# Minibinder variants against a DUF2188 domain-containing protein

The target is a DUF2188 domain-containing protein from Burkholderiales.

Target sequence: MTVRYSFATRRGTFHIIPTRDGRWHAVFNDQSLGSYHTPAQAADDLAMGTTFSPGFDTSVLGISDDIGDWDRHPIAL

Starting binder sequence: LPPGMSKAEAKKLLEDIWDEYLKQPSELMAKAAAAEANGGDTSGFTPQQKEFVEAIKMYQQMVQDNINAL

Modelled complex:
Amino acid sequence: MTVRYSFATRRGTFHIIPTRDGRWHAVFNDQSLGSYHTPAQAADDLAMGTTFSPGFDTSVLGISDDIGDWDRHPIAL
Amino acid sequence: LPPGMSKAEAKKLLEDIWDEYLKQPSELMAKAAAAEANGGDTSGFTPQQKEFVEAIKMYQQMVQDNINAL
Repeated sequence: MTVRYSFATRRGTFHIIPTRDGRWHAVFNDQSLGSYHTPAQAADDLAMGTTFSPGFDTSVLGISDDIGDWDRHPIAL
Repeated sequence: LPPGMSKAEAKKLLEDIWDEYLKQPSELMAKAAAAEANGGDTSGFTPQQKEFVEAIKMYQQMVQDNINAL
């Protein structure tokens, strides 16, 4: 099953989206904050604040480093 | 197909997923398309914006492929 992940914060919603090259992008608004091999790696970096910065510290927003806590949105059935 | 779901219901679900996320600001995607039409000049984009545009294109393609496979 292929999914997109989202996590809502007071600054907006972060997404982790799959791409055809087999990678996962951490996305906020109009920016990719990094490309990762797994969605768990993207969640870890967002929670720790170690992505490319969206202009604020993501480590203080309560983002879970456990991808299983993220909202899942199917993109295939 | 999930049990109990028709092809029409599956198509609508995937189209709703497509519309929900892919309604993001189209202005950047439109600027990227215009740049491609003009020889690929992206001097006005940050690296993060360029990566976003490419990532969204690949994501859109994946969702459309899933719709087409119904």

All structures and outcomes described here are predictions from a structural model, unverified by measurement.

## 1. Leu14Val/Met58Asp

Leu14, in the binder's first helix, rests against target Ala76 and Leu77, while Met58, in the second, touches target Thr19, Arg20 and Asp21. The variant ranks better and becomes the parent sequence.

Asp58 forms a salt bridge with target Arg20 and a hydrogen bond to its backbone, whereas Val14 only grazes target Leu77. The charge pairing probably outweighs the lost packing, though neither replacement is tested alone.

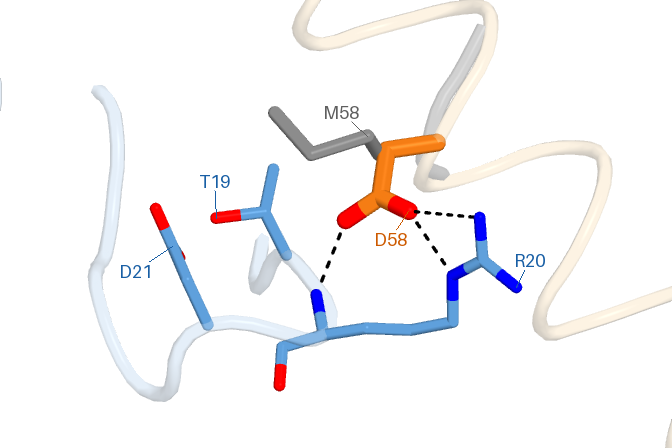
Met58Asp beside target Thr19, Arg20 and Asp21, with the old side chain gray, the new one orange and target residues blue. In every panel, a dashed line is a polar contact in that particular model; the discussion ignores those that don't recur across predictions.

## 2. Phe52Leu/Tyr59Phe

In the second helix, Phe52 covers target Val27, Asp30, Gln31 and Ser32, and Tyr59 meets target Arg4, Ile17, Pro18 and Ile75. The modelled interface deteriorates.

Leu52 keeps all those partners but target Ser32, while Phe59 loses target Arg4 and Ile17. Binder Asn66 also loses its hydrogen bond to the backbone of target Ile75. The missing tyrosine hydroxyl may matter, but the two effects are not separated.

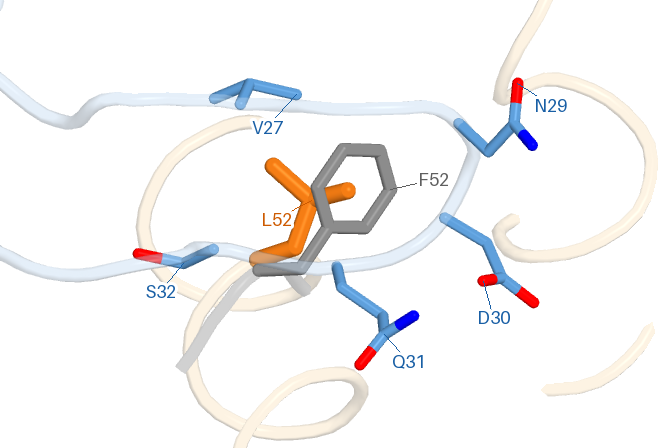
Phe52Leu with target Val27 and Asn29 through Ser32.

## 3. Leu28Lys/Phe52Gln

Binder Leu28, in the first helix, touches target Asp30, as does binder Phe52 within its wider patch. By the model, this variant is far less likely to bind.

No reliable bound arrangement emerges. Although lysine could pair with aspartate, making both side chains polar plausibly removes needed hydrophobic packing.

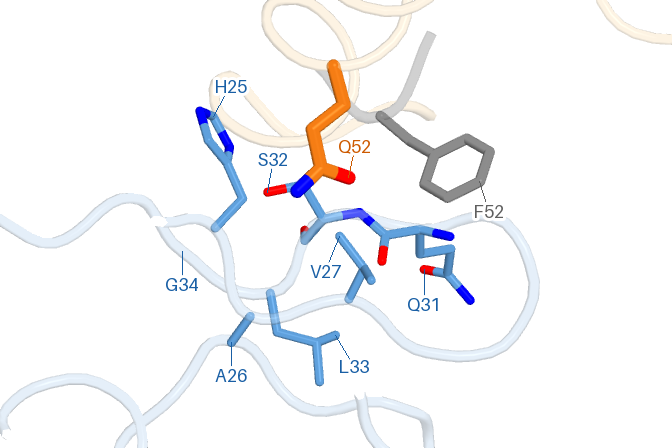
Phe52Gln overlaid on the parent's pose, near target Val27, Gln31 and Ser32.

## 4. Tyr59Arg

Binder Tyr59 lies among target Arg4, Ile17, Pro18 and Ile75. Arginine here is predicted to be severely damaging.

The model cannot place the binder with confidence. This single replacement removes a ring from largely nonpolar surroundings and probably brings a repelling charge toward target Arg4.

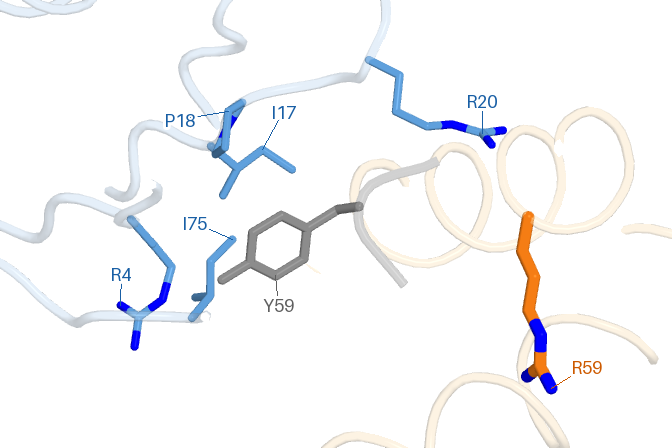
Tyr59Arg overlaid on the parent's pose, near target Arg4, Ile17, Pro18 and Ile75.

## 5. Phe52Arg

Arginine takes the place of the binder ring that covers target Val27 and Asp30 through Ser32. The variant ranks far worse.

Its docking is uncertain. Even with target Asp30 nearby, a flexible, charged side chain seems a poor substitute for nonpolar bulk over target Val27.

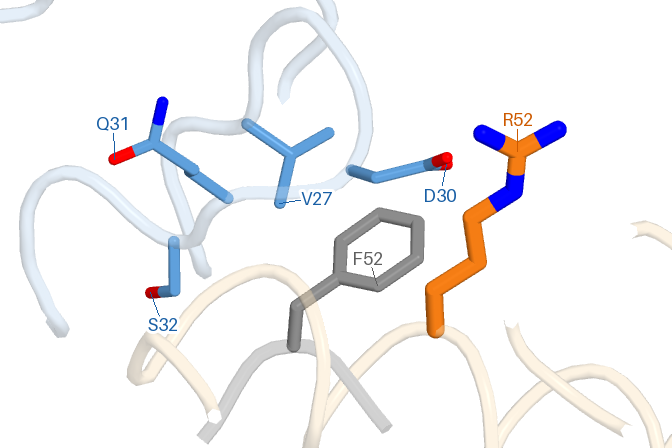
Phe52Arg with target Val27, Asp30, Gln31 and Ser32.

## 6. Asp19Glu/Ala55Phe

Asp19, in the first helix, forms a salt bridge with target Arg4, and Ala55, in the second, sits against target His25. Together the replacements are computed to be highly unfavorable.

No dependable complex results. Glutamate preserves the charge, so crowding by the much larger Phe55 is the likelier cause, although unproven.

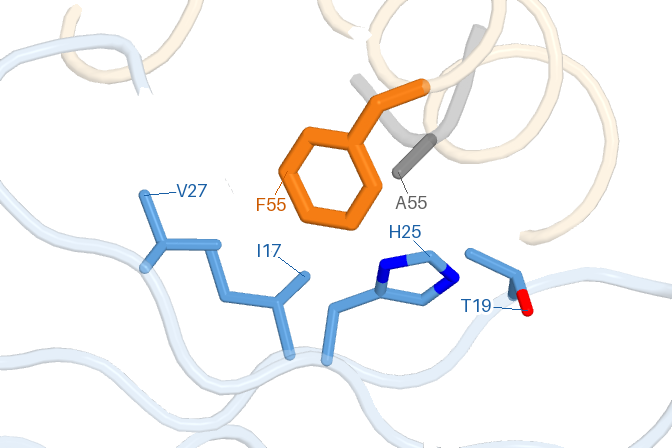
Ala55Phe with target Ile17, Thr19, His25 and Val27.

## 7. Phe52Tyr

This replacement adds a hydroxyl to the binder ring lying on target Val27 and Asp30 through Ser32. It is predicted to be tolerated, ranking about level, and the parent sequence stays.

Tyr52 retains that packing and adds a hydrogen bond to target Asp30. The bond may only repay the cost of taking both groups away from water.

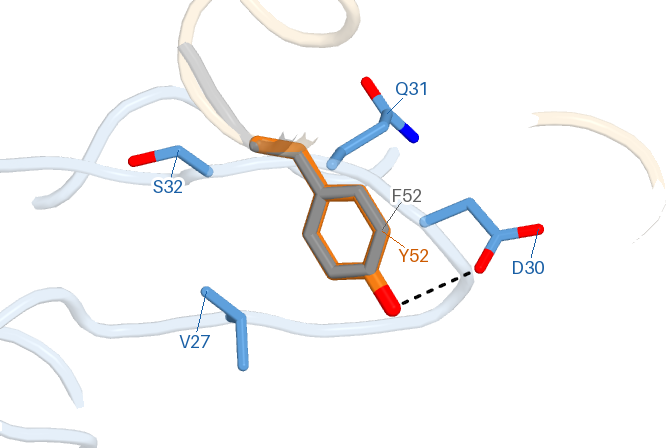
Phe52Tyr beside target Val27, Asp30, Gln31 and Ser32.

## 8. Phe52Ala/Asn66Ile

Binder Phe52 covers the patch around target Val27. Asn66, late in the same helix, hydrogen-bonds to the backbone of target Ile75 and touches target Ala76. The modelled interface deteriorates sharply.

The binder has no well-defined placement. Alanine offers little packing surface and isoleucine's side chain cannot hydrogen-bond, so either loss could be responsible.

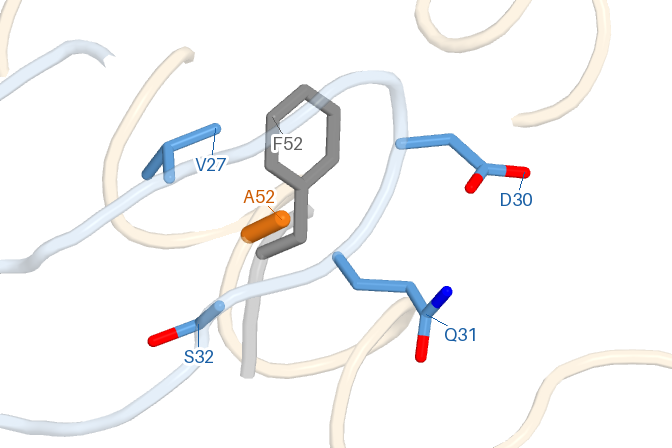
Phe52Ala near target Val27, Asp30, Gln31 and Ser32.

## 9. Tyr21Phe/Tyr59Asn

Tyr21, in the first helix, leans on target Arg4 and His15, while binder Tyr59 contacts target Arg4, Ile17, Pro18 and Ile75. This pair ranks far below the parent sequence.

The complex is too uncertain to show contacts. Phe21 keeps its ring, so suspicion falls on Asn59, which is probably too short and polar to fill tyrosine's place.

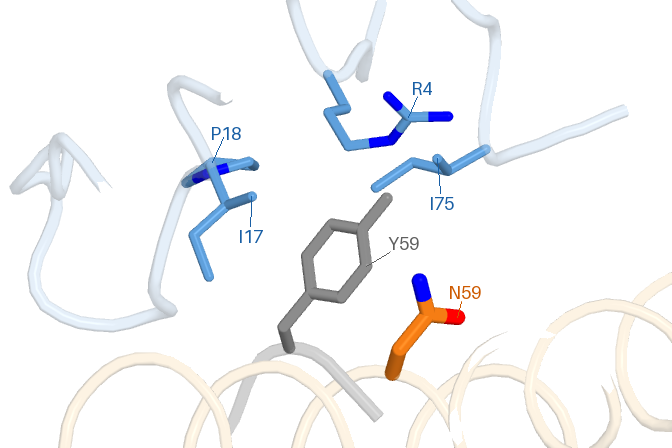
Tyr59Asn overlaid on the parent's pose, with target Arg4, Ile17, Pro18 and Ile75.

## 10. Asp19Lys/Tyr21Phe

Binder Asp19 pairs with target Arg4, and binder Tyr21 touches target Arg4 and His15. By the model, the variant is about as likely to bind as the parent sequence, which is retained.

Lys19 makes no lasting contact, but binder Glu20 takes over the salt bridge, and Phe21 additionally reaches target Ile17. These gains may offset losses elsewhere, including binder Leu28's contact with target Asp30.

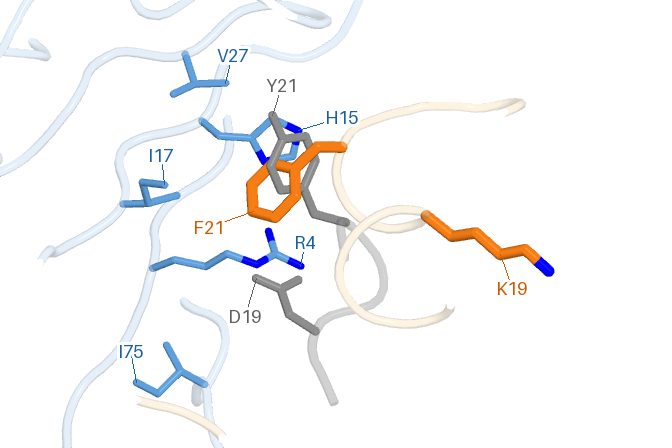
Asp19Lys/Tyr21Phe with target Arg4, His15 and Ile17.

## 11. Val14Leu/Trp18Asn

In the first helix, Val14 just brushes target Leu77, and Trp18 has no stable partner on the target. The combination is predicted to be advantageous and is carried forward.

Leu14, the starting residue, lies against target Ile75, Ala76 and Leu77, and Asn18 hydrogen-bonds to the backbone of target Pro74. Binder Ile17 gains packing with target His73 and Pro74, and its backbone bonds to target Arg4. The helix apparently fits the target's C-terminal stretch more closely, through either replacement or both.

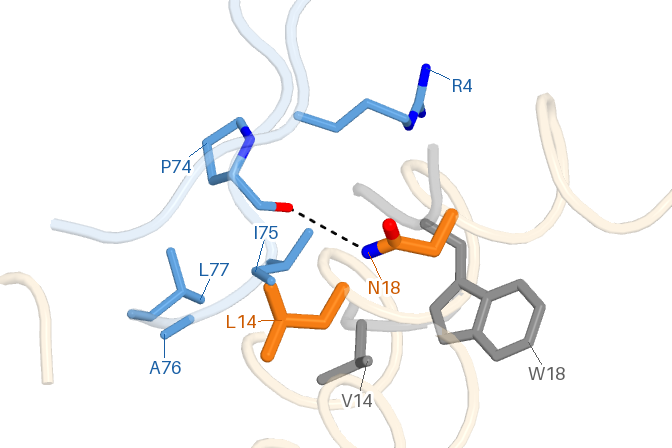
Val14Leu/Trp18Asn with target Arg4 and Pro74 through Leu77, the previous binder overlaid on the new pose.

## 12. Asn18Leu/Phe52Leu

Binder Asn18 bonds to the backbone of target Pro74, and binder Phe52 now touches target Val27, Asp30 and Gln31. The modelled interface improves greatly, giving a new parent sequence.

Leu18 has no persistent target contact, while Leu52 keeps the ring's partners and adds target Ser32. Binder Gln24 gains hydrogen bonds to target His15 and Asn29. Leucine may stabilize the first helix better than asparagine, though the contacts do not fully explain so large a gain. Leu52's presence here suggests that Tyr59Phe was the liability in variant 2.

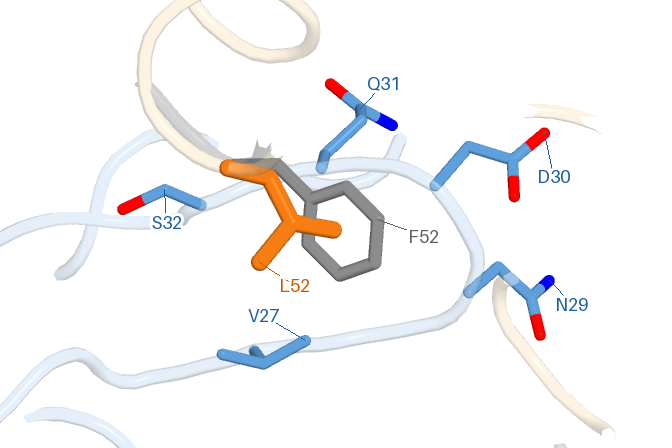
Phe52Leu beside target Val27 and Asn29 through Ser32.

## 13. Gln48Thr/Leu52His

Gln48, in the second helix, touches target Gln31 and target Phe52 and shares a backbone-to-backbone hydrogen bond with target Ser32. Binder Leu52 covers the adjoining patch around target Val27. The replacements are computed to be strongly unfavorable.

The model finds no convincing docking. Beta-branched threonine may disturb the helix, and histidine may be too polar for this patch.

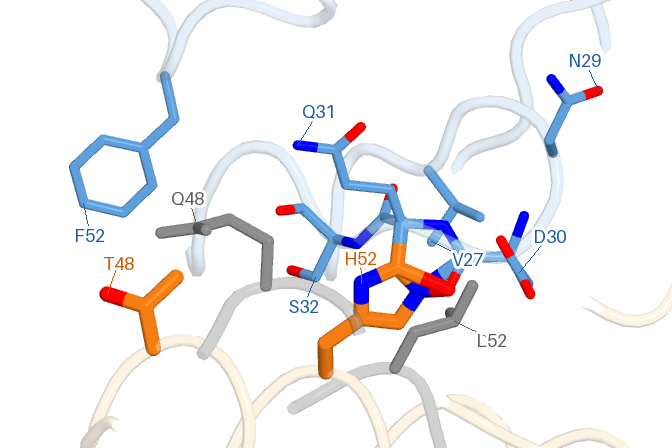
Gln48Thr/Leu52His with target Val27, Gln31, Ser32 and Phe52.

## 14. Gln24Thr/Gln48Asn

Gln24, in the first helix, hydrogen-bonds to target His15 and Asn29, while binder Gln48 engages target Gln31, Ser32 and Phe52. The model makes binding much less likely.

Thr24 loses steady contact. Asn48 bonds to the backbone of target Ser32 but gives up the other partners, and binder Glu51 leaves target His25 and Ser32. The shorter side chains appear to lack glutamine's reach.

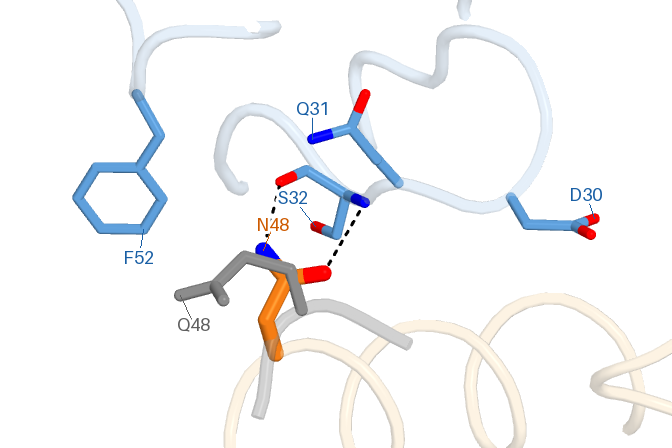
Gln48Asn near target Asp30, Gln31, Ser32 and Phe52.

## 15. Leu28His/Gln49Asn

Binder Leu28 and Gln49 both touch target Asp30, from the first and second helices respectively. The variant ranks much worse.

Its position on the target is unresolved. A polar ring and a shorter amide may disrupt packing around target Asp30, but their separate effects are unknown.

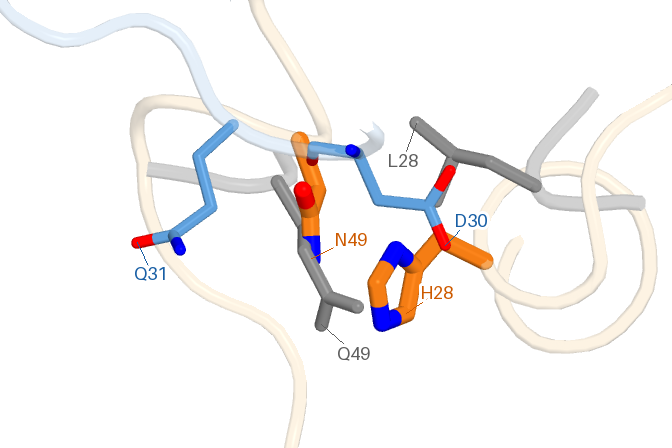
Leu28His/Gln49Asn overlaid on the parent's pose, beside target Asp30 and Gln31.

## 16. Ile17Asn/Asn66Met

Binder Ile17 rests on target His73 and Pro74, while binder Asn66 bonds to the backbone of target Ile75 and touches target Ala76. The pair is predicted to be damaging.

Asn17 stays against target His73, trades packing on target Pro74 for a bond to its backbone, and bonds through its own backbone to target Arg4. Met66 keeps only target Ala76. The new polar contacts seemingly fail to make up for the lost packing and the Asn66 bond.

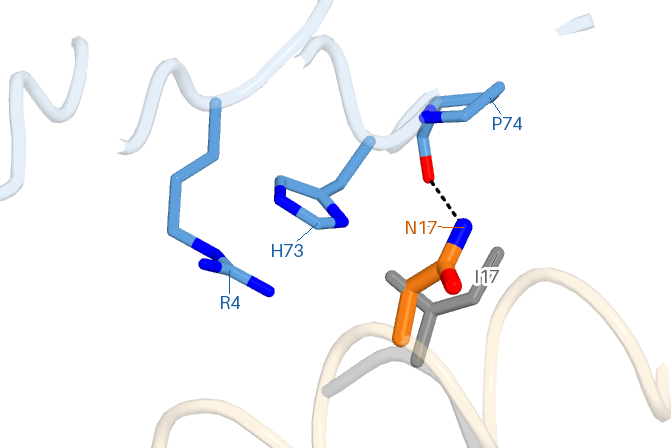
Ile17Asn with target Arg4, His73 and Pro74.

## 17. Tyr21Phe/Leu52Ile

Binder Tyr21 meets target Arg4 and His15, and binder Leu52 spans target Val27 and Asp30 through Ser32. The modelled interface deteriorates markedly.

Phe21 adds target Ile17 and Val27, but Ile52 loses target Val27 and Asp30, and binder Gln48 loses its packing and backbone bond. Branching closer to the backbone may keep isoleucine from fitting where leucine does.

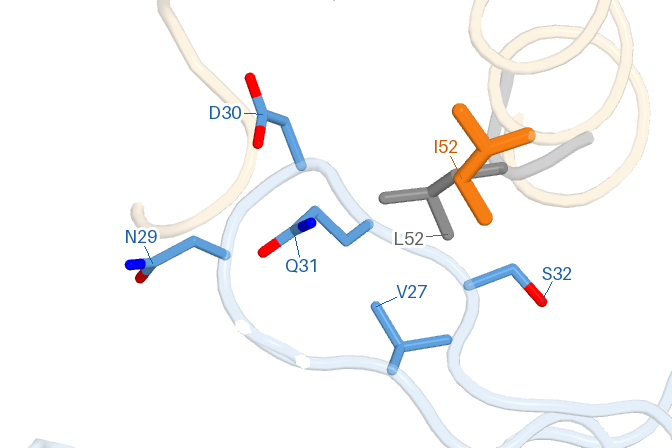
Leu52Ile near target Val27 and Asn29 through Ser32.

## 18. Tyr21Phe

Binder Tyr21, against target Arg4 and His15, loses its hydroxyl. This is computed to be favorable, and the replacement is kept.

Phe21 holds both partners and adds target Ile17, while the backbone of binder Ile17 bonds to target Arg4. The less polar ring probably suits the target's isoleucine. This result also points to Leu52Ile as the harmful change in variant 17.

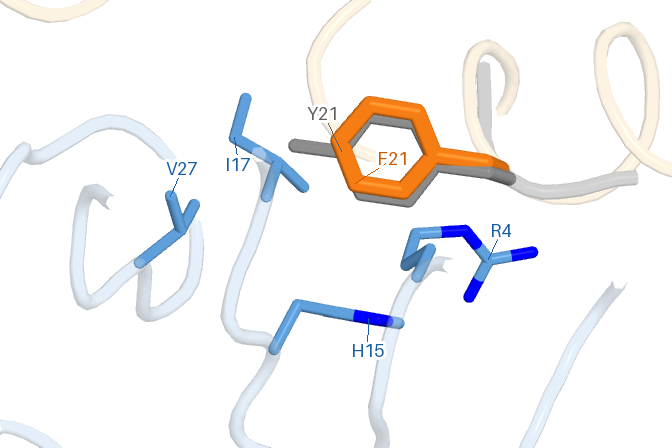
Tyr21Phe with target Arg4, His15, Ile17 and Val27.

## The final design and what the target wants

Variant 18 is the best overall. It carries Trp18Leu/Tyr21Phe/Phe52Leu/Met58Asp relative to the start, ranks far better than that sequence and has a confidently predicted interface.

Final binder sequence: LPPGMSKAEAKKLLEDILDEFLKQPSELMAKAAAAEANGGDTSGFTPQQKELVEAIKDYQQMVQDNINAL

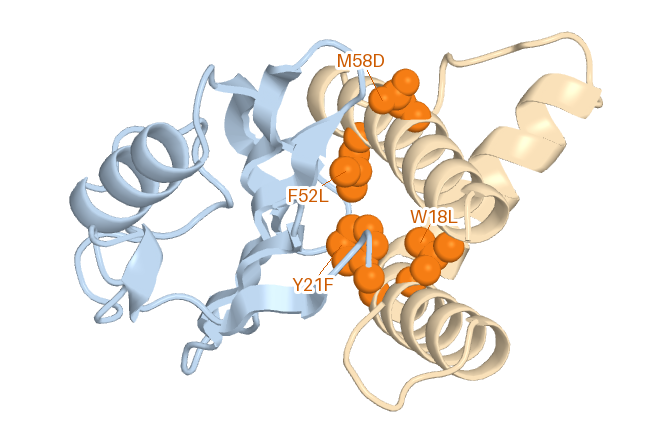
The final complex, with the target pale blue, the binder pale orange and side chains that differ from the start as orange spheres.

On the binder's second helix, the predictions favor nonpolar bulk at 52 over target Val27: leucine in the best design, with phenylalanine and tyrosine comparable to each other in an earlier background. They also favor tyrosine at 59, among target Arg4, Ile17, Pro18 and Ile75. Paired replacements give more tentative support to aspartate at 58 opposite target Arg20, a small residue at 55, glutamines at 48 and 49, and asparagine at 66 for the backbone of target Ile75.

On the first helix, the predictions favor phenylalanine at 21 and, less directly, glutamine at 24 reaching target Asn29, with aliphatic side chains at 14, 17 and 28. They argue against arginine at 52 or 59, isoleucine at 52, and probably small or amide side chains at either position. Extra hydrogen bonds appear to be no substitute for well-fitted hydrophobic packing.